# Mutating a minibinder against D-glycero-beta-D-manno-heptose 1-phosphate adenylyltransferase

The target is bacterial D-glycero-beta-D-manno-heptose 1-phosphate adenylyltransferase.

Target sequence: MIALSWEIAITQSNKWKDTGNKIVFTNGCYDLVHRGHIDLLTKAKSKGDKLIVGLNSDRSVKQLKGNDRPIQNFEDRLIIINAINCVDMVVGFDEDTPDKIIKRLLPDVLVKGGDYSMNSIVGANTVISHGGSVEIIDLIPGKSTSSLIDHIFKLK

Starting minibinder: SRQAALEQYAKKIFPYMQGDDDAEEELSEEELPVAKKLADAYGAKKVDVSDFTDEEIAIGRRIYERLQ

The predicted pose of the binder on its target:
Amino acid sequence: MIALSWEIAITQSNKWKDTGNKIVFTNGCYDLVHRGHIDLLTKAKSKGDKLIVGLNSDRSVKQLKGNDRPIQNFEDRLIIINAINCVDMVVGFDEDTPDKIIKRLLPDVLVKGGDYSMNSIVGANTVISHGGSVEIIDLIPGKSTSSLIDHIFKLK
Amino acid sequence: SRQAALEQYAKKIFPYMQGDDDAEEELSEEELPVAKKLADAYGAKKVDVSDFTDEEIAIGRRIYERLQ
């Protein structure tokens, strides 16, 4: 489902927790969705019962990646992420990091793609202090939005 | 100062590294370890220029300037 507000996302997440579901959270820009994204989200879902995806707003993506990004706007990225079978809810955030939305949702499992230390994972301390866990998932090498963009330019 | 510059690099790089897939899009094999080291130091609130080599500081500057 698409949660159009944090209040809707929090209410739904609490309903799932009240029925015994383990809540998984992960975030990203998800600009041009590729196989690496599908692999990460599928593995994240396997860590619990319901997967919530935090999606950077267009303003947040521009702050992180520059004015030429995102390639696809926030509404389109919401619809695309929501259509992925393993995603149970998608919710937007406007901040540069997911720190505030993680503090509001308090997921049981926080998933981060890549190889990061706990010090560099936003929300890790919040989740662990509430009895949850942090899962770090290796990314599929060579799958990226940049490689797709480069390939498209070479077709001309 | 070098300390202030390194803190500025870490402050920009940390939120960038929070993206699930974006670091591999834009960071080389040389750059990625330095970005992770800066993000780790920033997250620990312990960015200290003495923990970084001149090469690592130069790589951090290069990443920072590209993200501007």

Binding was never measured, and every structure and outcome described here is a computed prediction.

1. What does M17P/Q18H do in the binder's first helix? M17 hydrogen-bonds through its backbone to target K112 and Y116, while Q18 bonds to target N27, K112, S120 and V122. Predicted affinity decreases sharply, and the starting design remains the incumbent, the best so far and the basis for the next mutant. No reliable binding position emerges. Proline lacks a backbone NH and may distort the helix, but its effect cannot be separated from the histidine's.

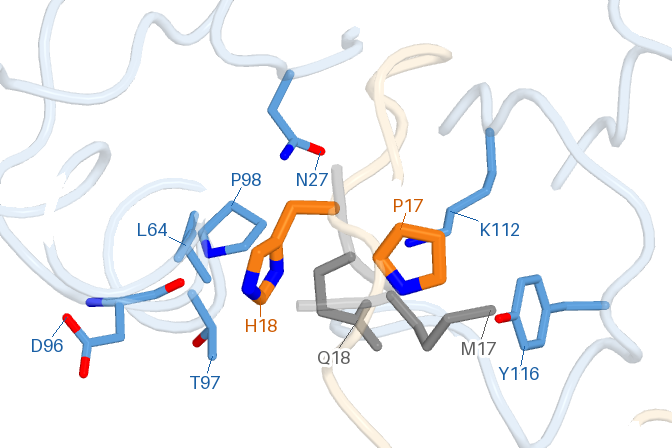
M17P/Q18H near target N27, T97, K112 and Y116, with old side chains in gray, new ones in orange and target residues in blue. Here and below, any dashes link polar atoms that lie close in one sampled model; a bond that most other predictions lack is treated as absent in the text.

2. How does P15R/E29P fare? Binder P15, in the first helix, rests against target D96, and E29 sits in a loop with no lasting target contact. The pair is predicted to be neutral and is not kept. R15 forms a salt bridge with target D96, as does binder E26 with target K65, while binder Q18 leaves target T97. The new charge pairs may do little more than repay the cost of shedding water.

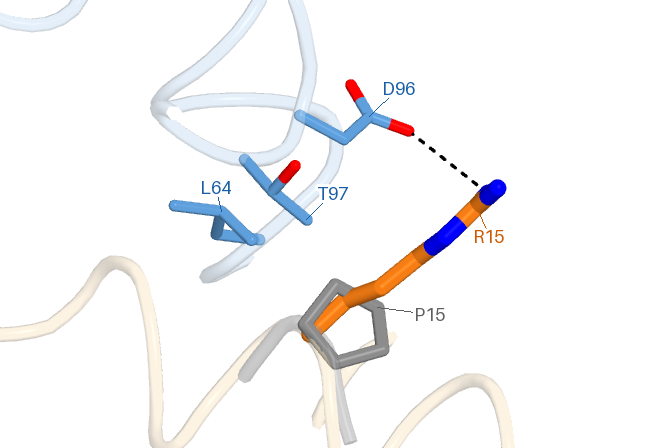
P15R beside target L64, D96 and T97.

3. What follows from D20L, in the loop after the first helix? The aspartate only grazes the target, around N27, Y30 and K112. The mutation is predicted to be strongly deleterious and is dropped. The binder can no longer be placed with confidence, which such faint contacts do not explain. Aspartate may shape the turn, or suit these partly polar surroundings better than leucine.

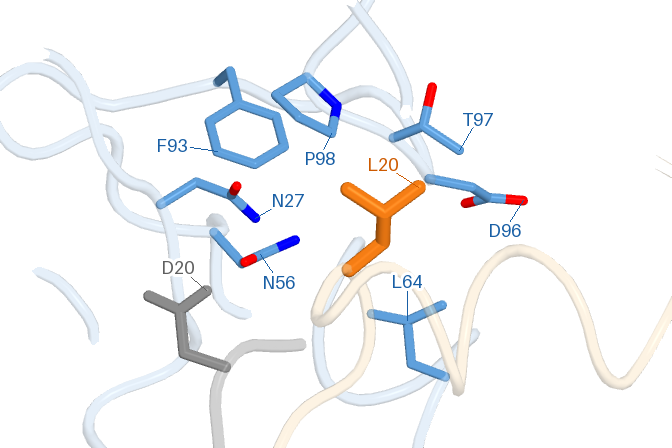
D20L, overlaid on the earlier design's pose, with target N27, N56, L64 and D96.

4. What happens when G19Q adds a side chain at the end of the first helix? The glycine's backbone hydrogen-bonds to target K112. Predicted affinity is essentially unchanged, so glycine stays. Q19 bonds to target N56 and the backbone of D96, and lies against target L64. There seems to be room for a flexible polar side chain, though its contacts bring no net gain.

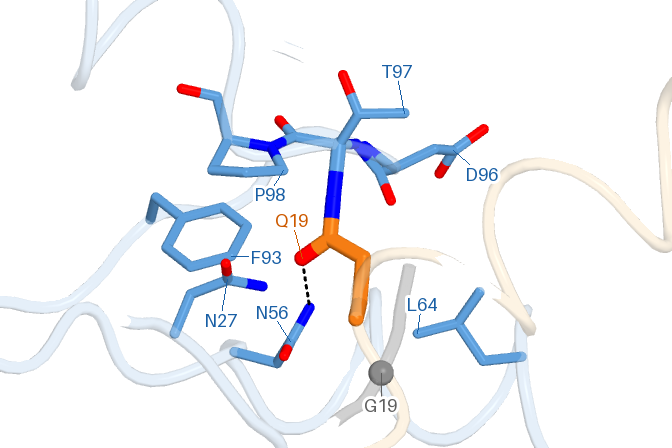
G19Q among target N56, L64 and D96.

5. What is the effect of Q18L/D20Y? The binder's Q18 side chain bonds to the target backbone at S120 and V122, whereas D20 makes only glancing contacts. The modelled interface deteriorates severely, and the incumbent stands. The mutant has no dependable pose. Leucine cannot make the amide's hydrogen bonds, but replacing D20 was costly by itself in mutant 3, so either mutation could be responsible.

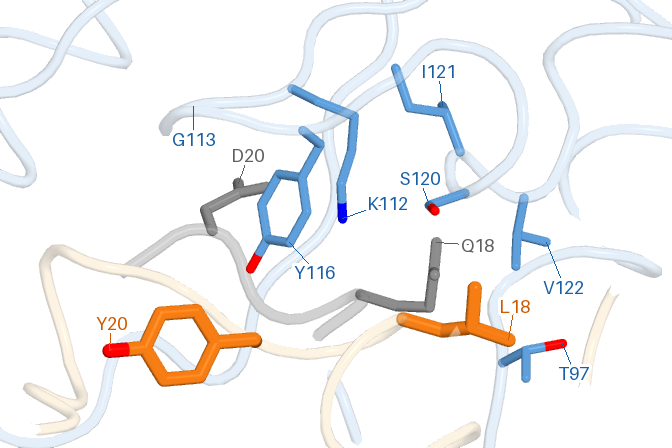
Q18L/D20Y with target K112, Y116, S120 and V122.

6. How does the second helix respond to E25D/E26L? Binder E25 lies against target S144, and E26 brushes target K65, R69 and S146. The pair is predicted to diminish binding and is set aside. The binder's placement becomes uncertain. Shortening one acid and removing another near basic target residues may weaken polar attraction, although neither mutation is tested alone.

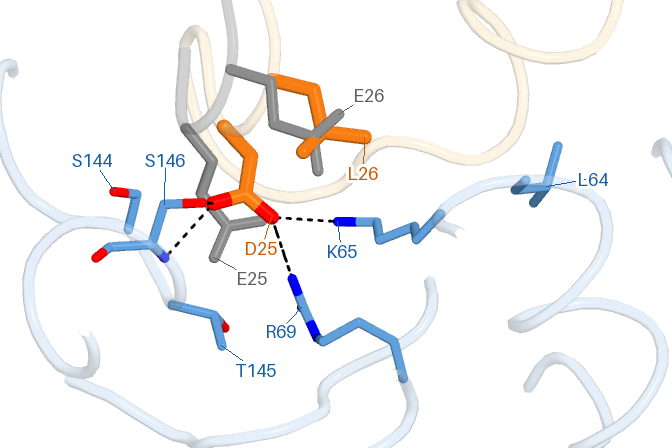
E25D/E26L near target K65, R69, S144 and S146.

7. What about P15K/G19W? Binder P15 contacts target D96, and the G19 backbone bonds to target K112. Predicted affinity decreases, and neither mutation is retained. No trustworthy bound arrangement is found. Since position 15 accepted a long basic side chain in mutant 2, the bulky tryptophan is the likelier cause.

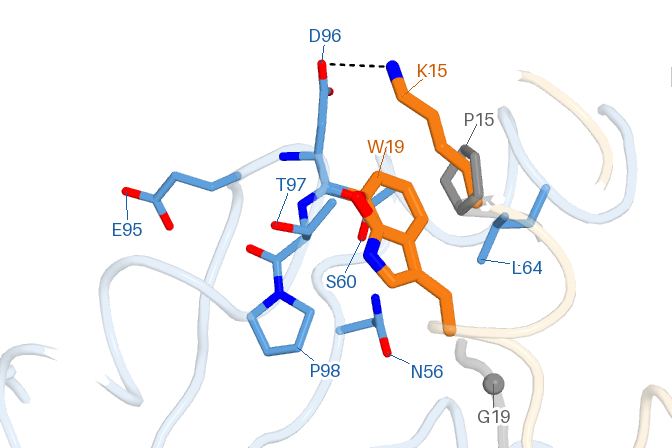
P15K/G19W with target N56, L64, D96 and T97.

8. What does Q18N, a shortening by one methylene, change? Besides bonding to target N27, K112, S120 and V122, the glutamine leans on target T97 and V122. The mutation is predicted to boost binding, and this mutant becomes the incumbent. N18 keeps the bonds to target N27, S120 and V122 but gives up K112 and T97, while binder E26 gains a salt bridge to target K65. The shorter amide may reach the same backbone groups with a more comfortable fit.

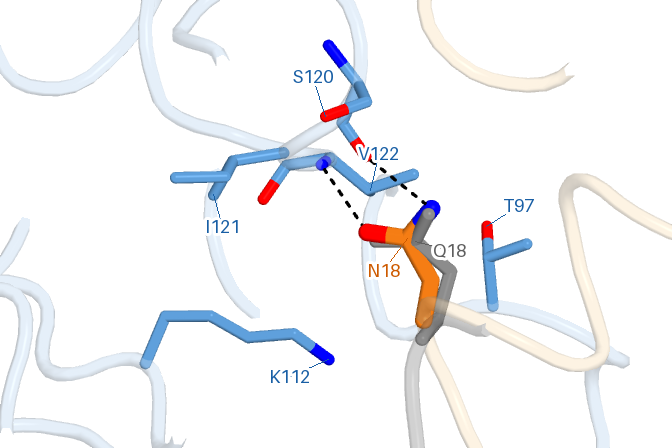
Q18N beside target T97, K112, S120 and V122.

9. Where does N18F/E25M lead? Binder N18 bonds to the target backbone at S120 and V122, and E25 now meets target P141 and bonds to the backbone of G142. Predicted affinity decreases steeply, leaving the incumbent in place. The complex cannot be modelled with confidence. Both mutations replace hydrogen-bonding side chains with hydrophobic ones, which probably leaves target backbone groups without partners.

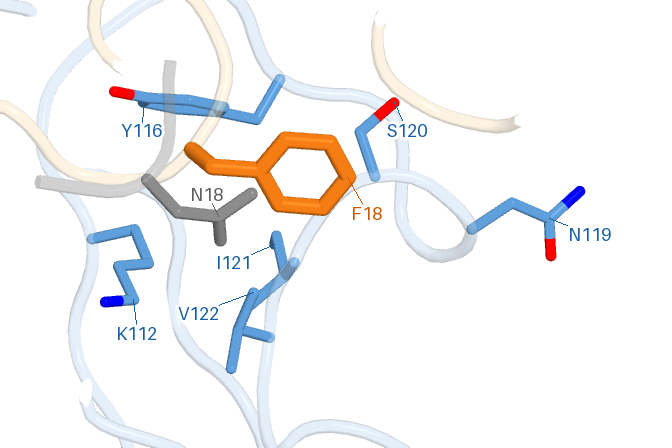
N18F near target Y116, S120 and V122.

10. What comes of K12H/P15A in the first helix? Binder K12 bonds to the backbone of target Q63, and P15 sits against target D96. The modelled interface improves, and both mutations join Q18N in the incumbent. H12 bonds to the backbones of target Q63 and L64 and nestles against L64, while A15 hardly reaches the target. Binder Y16, D22 and L67 gain contacts with target K65, H37 and G66, respectively. Histidine's polar ring may fit this spot well, and removing proline may relax the helix, but their shares are unknown.

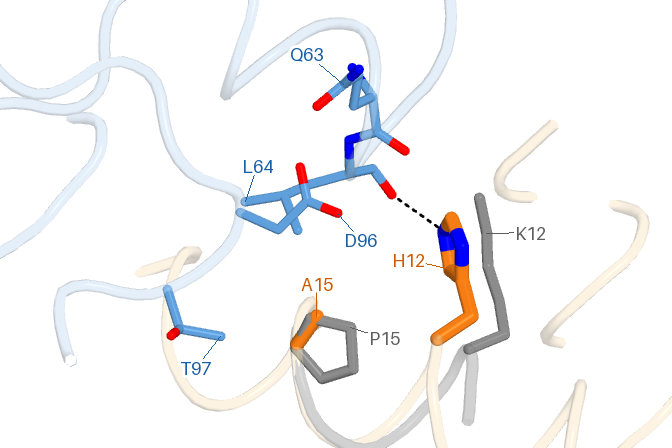
K12H/P15A with target Q63, L64, D96 and T97.

11. How does Y16W/D21P compare? Binder Y16 lies along target K65; D21, in the loop, rests on target G28 and Y30 and hydrogen-bonds to target C29, Y30 and H37. The pair is predicted to be beneficial and is carried forward. P21 trades those bonds for a close fit against target G28, Y30 and H37, and binder G19 gains a backbone bond to target C29. W16 only skims the target, and binder E26 loses its salt bridge. Proline may hold the loop in a suitable shape, though tryptophan could also contribute.

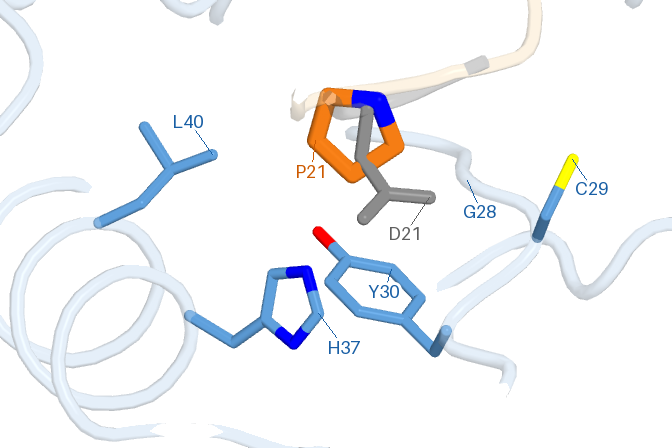
D21P beside target G28, C29, Y30 and H37.

12. What does E25F/L67E do? Binder E25 touches target L139 and P141 and bonds to the backbone of G142; L67, in the fourth helix, shares a backbone hydrogen bond with target G66. The mutations are predicted to diminish binding greatly and are discarded. F25 contacts target L139, P141 and S144, but the bonds to G142 and G66 vanish, and binder H12 loses its hold on target Q63 and L64. The ring apparently cannot make up for these scattered losses, which could stem from either mutation.

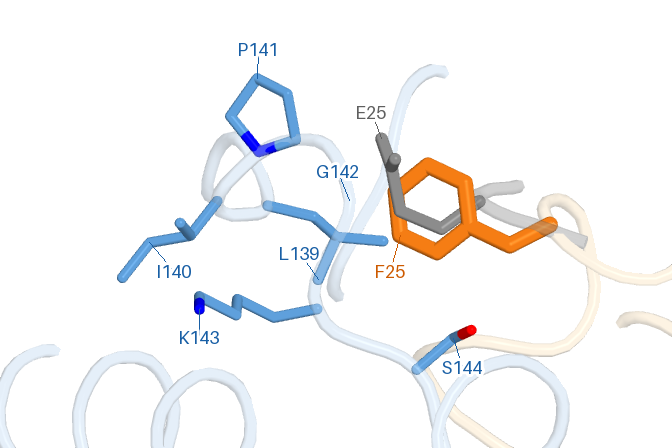
E25F along target L139, P141, G142 and S144.

13. How is G19Y received? In the incumbent, the glycine pairs backbone to backbone with target C29. The modelled interface deteriorates markedly, so glycine is retained. Y19 preserves that bond and presses against target C29, N56, L64 and K65. Binder E26 and K36 gain salt bridges, but H12 loses its bond to target Q63. Given the tolerance of glutamine earlier, the likely problem is a rigid, bulky ring nudging the first helix out of position.

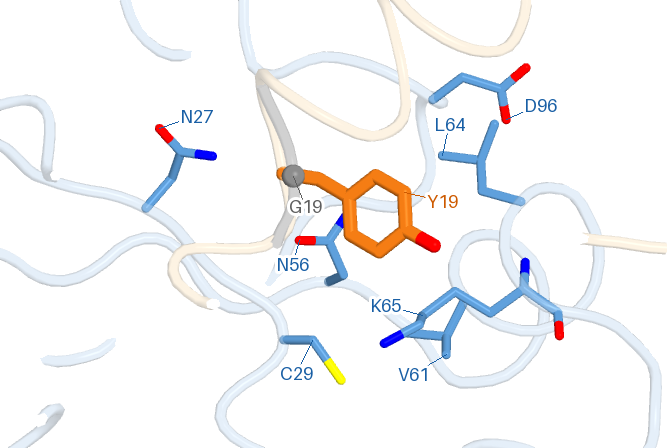
G19Y among target C29, N56, L64 and K65.

14. What results from W16S/E25N? Binder W16 is at the edge of contact with target L64 and K65, while E25 spans target L139, P141 and G142. A large decrease in predicted affinity rules the pair out. N25 keeps target L139 but bonds to the backbones of I140 and K143 instead of G142. Although salt bridges appear elsewhere, binder H12 lets go of target L64, and binder D40 of target S120. Tryptophan may support the first helix, or the shorter residue at 25 may shift the binder.

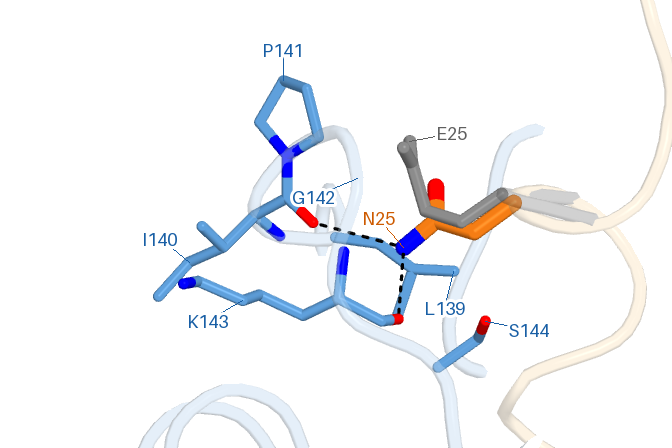
E25N with target L139, I140, P141, G142 and K143.

15. What happens with H12I alone? The histidine bonds to the backbones of target Q63 and L64 and lies against L64. Isoleucine is predicted to be highly deleterious and is not adopted. It makes no persistent target contact, and binder L67 loses its bond to target G66, though binder K36 gains a salt bridge to target D115. Position 12 appears to need hydrogen bonding, which a purely hydrophobic side chain cannot supply.

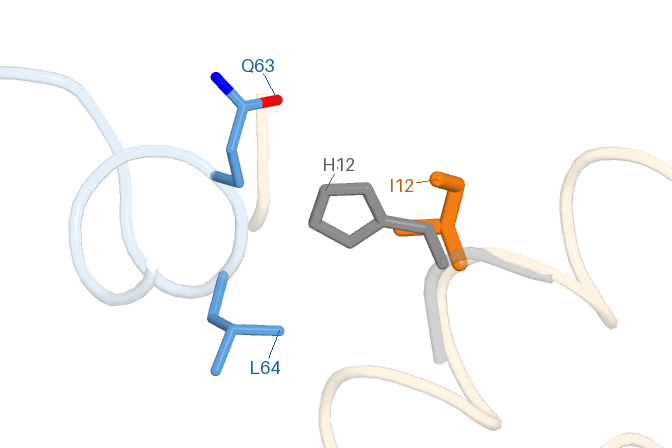
H12I beside target Q63 and L64.

16. What does the reversion N18Q do in this newer background? The asparagine bonds to target N27, S120 and V122. Predicted affinity decreases substantially, and asparagine stays. Q18 keeps all these partners and adds a backbone bond to target K112, while binder K36 pairs with target D115. The contacts do not explain the loss, but the result agrees with mutant 8 and suggests that side-chain length matters here.

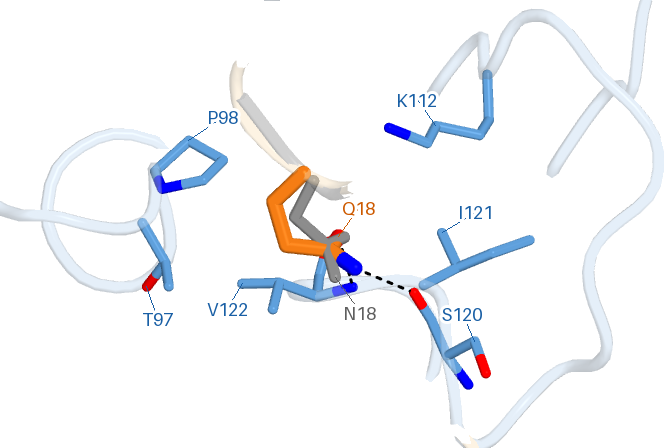
N18Q near target K112, S120 and V122.

17. How does H12K/G19N perform? Binder H12 engages the backbones of target Q63 and L64, and G19 that of target C29. The modelled interface deteriorates, and the incumbent is unchanged. K12 still bonds to target Q63 and touches L64, but no longer bonds to the latter. N19 adds bonds to target N56 and D96, while binder D20 and L67 lose contacts with target K65 and G66. Glutamine made similar contacts at 19 without harm, so suspicion falls on the lysine, though this is not proof.

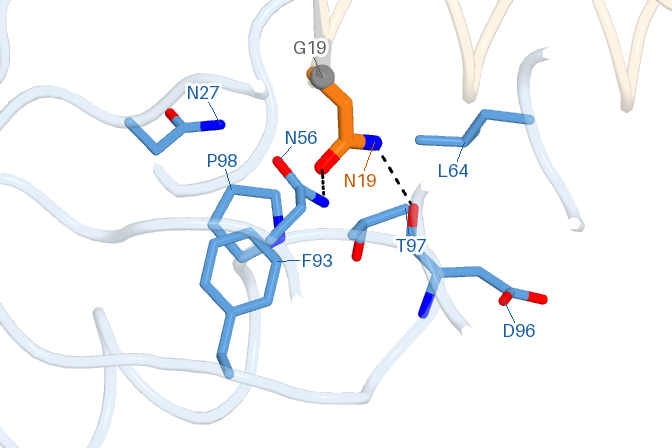
G19N with target N56, L64 and D96.

18. And what of H12K/G19A? Again, binder H12 starts out bonded to target Q63 and L64, and G19 to target C29. This pair is also predicted to diminish binding and is rejected. A19 keeps the backbone bond, while K12 again lacks the bond to target L64. That shared loss suggests a preference for histidine, although a cost from replacing glycine cannot be excluded.

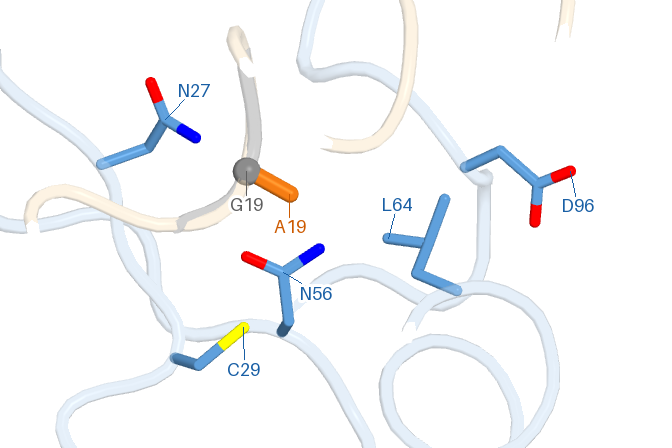
G19A near target C29, N56 and L64.

The best design overall is mutant 11, which carries K12H/P15A/Y16W/Q18N/D21P. Its predicted affinity is far above that of the starting design, and its interface is modelled with confidence.

Final sequence: SRQAALEQYAKHIFAWMNGDPDAEEELSEEELPVAKKLADAYGAKKVDVSDFTDEEIAIGRRIYERLQ

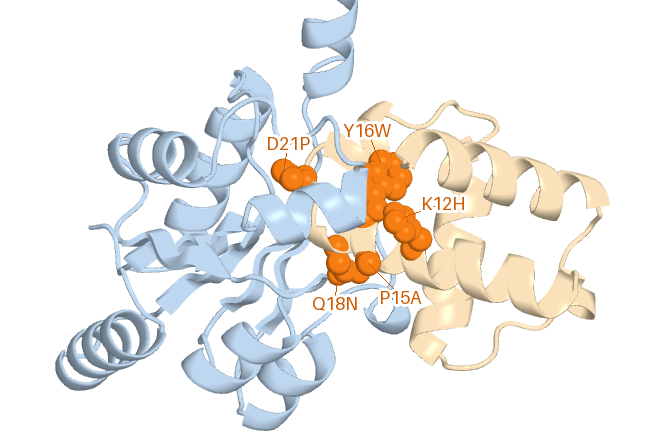
The whole final complex, with the target in pale blue, the binder in pale orange and side chains that differ from the start as orange spheres.

The predictions favor a binder that meets this target's backbone with well-placed polar groups. The clearest preferences are asparagine at binder position 18, facing target S120 and V122, and histidine at 12, facing target Q63 and L64. In the binder's turn they favor glycine at 19 against target C29, aspartate at 20, which ends up in a salt bridge with target K65, and proline at 21 against target Y30 and H37. That proline is supported only together with W16.

Binder F14 and M17 supply hydrophobic contact with target V122 and Y116. The second helix offers acidic side chains, with D22 bonding to target H34, H37 and T145 and E25 reaching the backbone of target G142. Binder K36, D40 and L67 add bonds to target D115, S117 and G66. None of these supporting positions is tested alone.

The predictions argue against aromatic bulk at 19, a longer amide at 18, and hydrophobic replacements at 12 and 20, as well as at 18 and 25, where the evidence comes from paired mutations. They favor preserving the fit of the first helix and its turn over adding salt bridges or extra contacts, which often appear in mutants predicted to bind less well.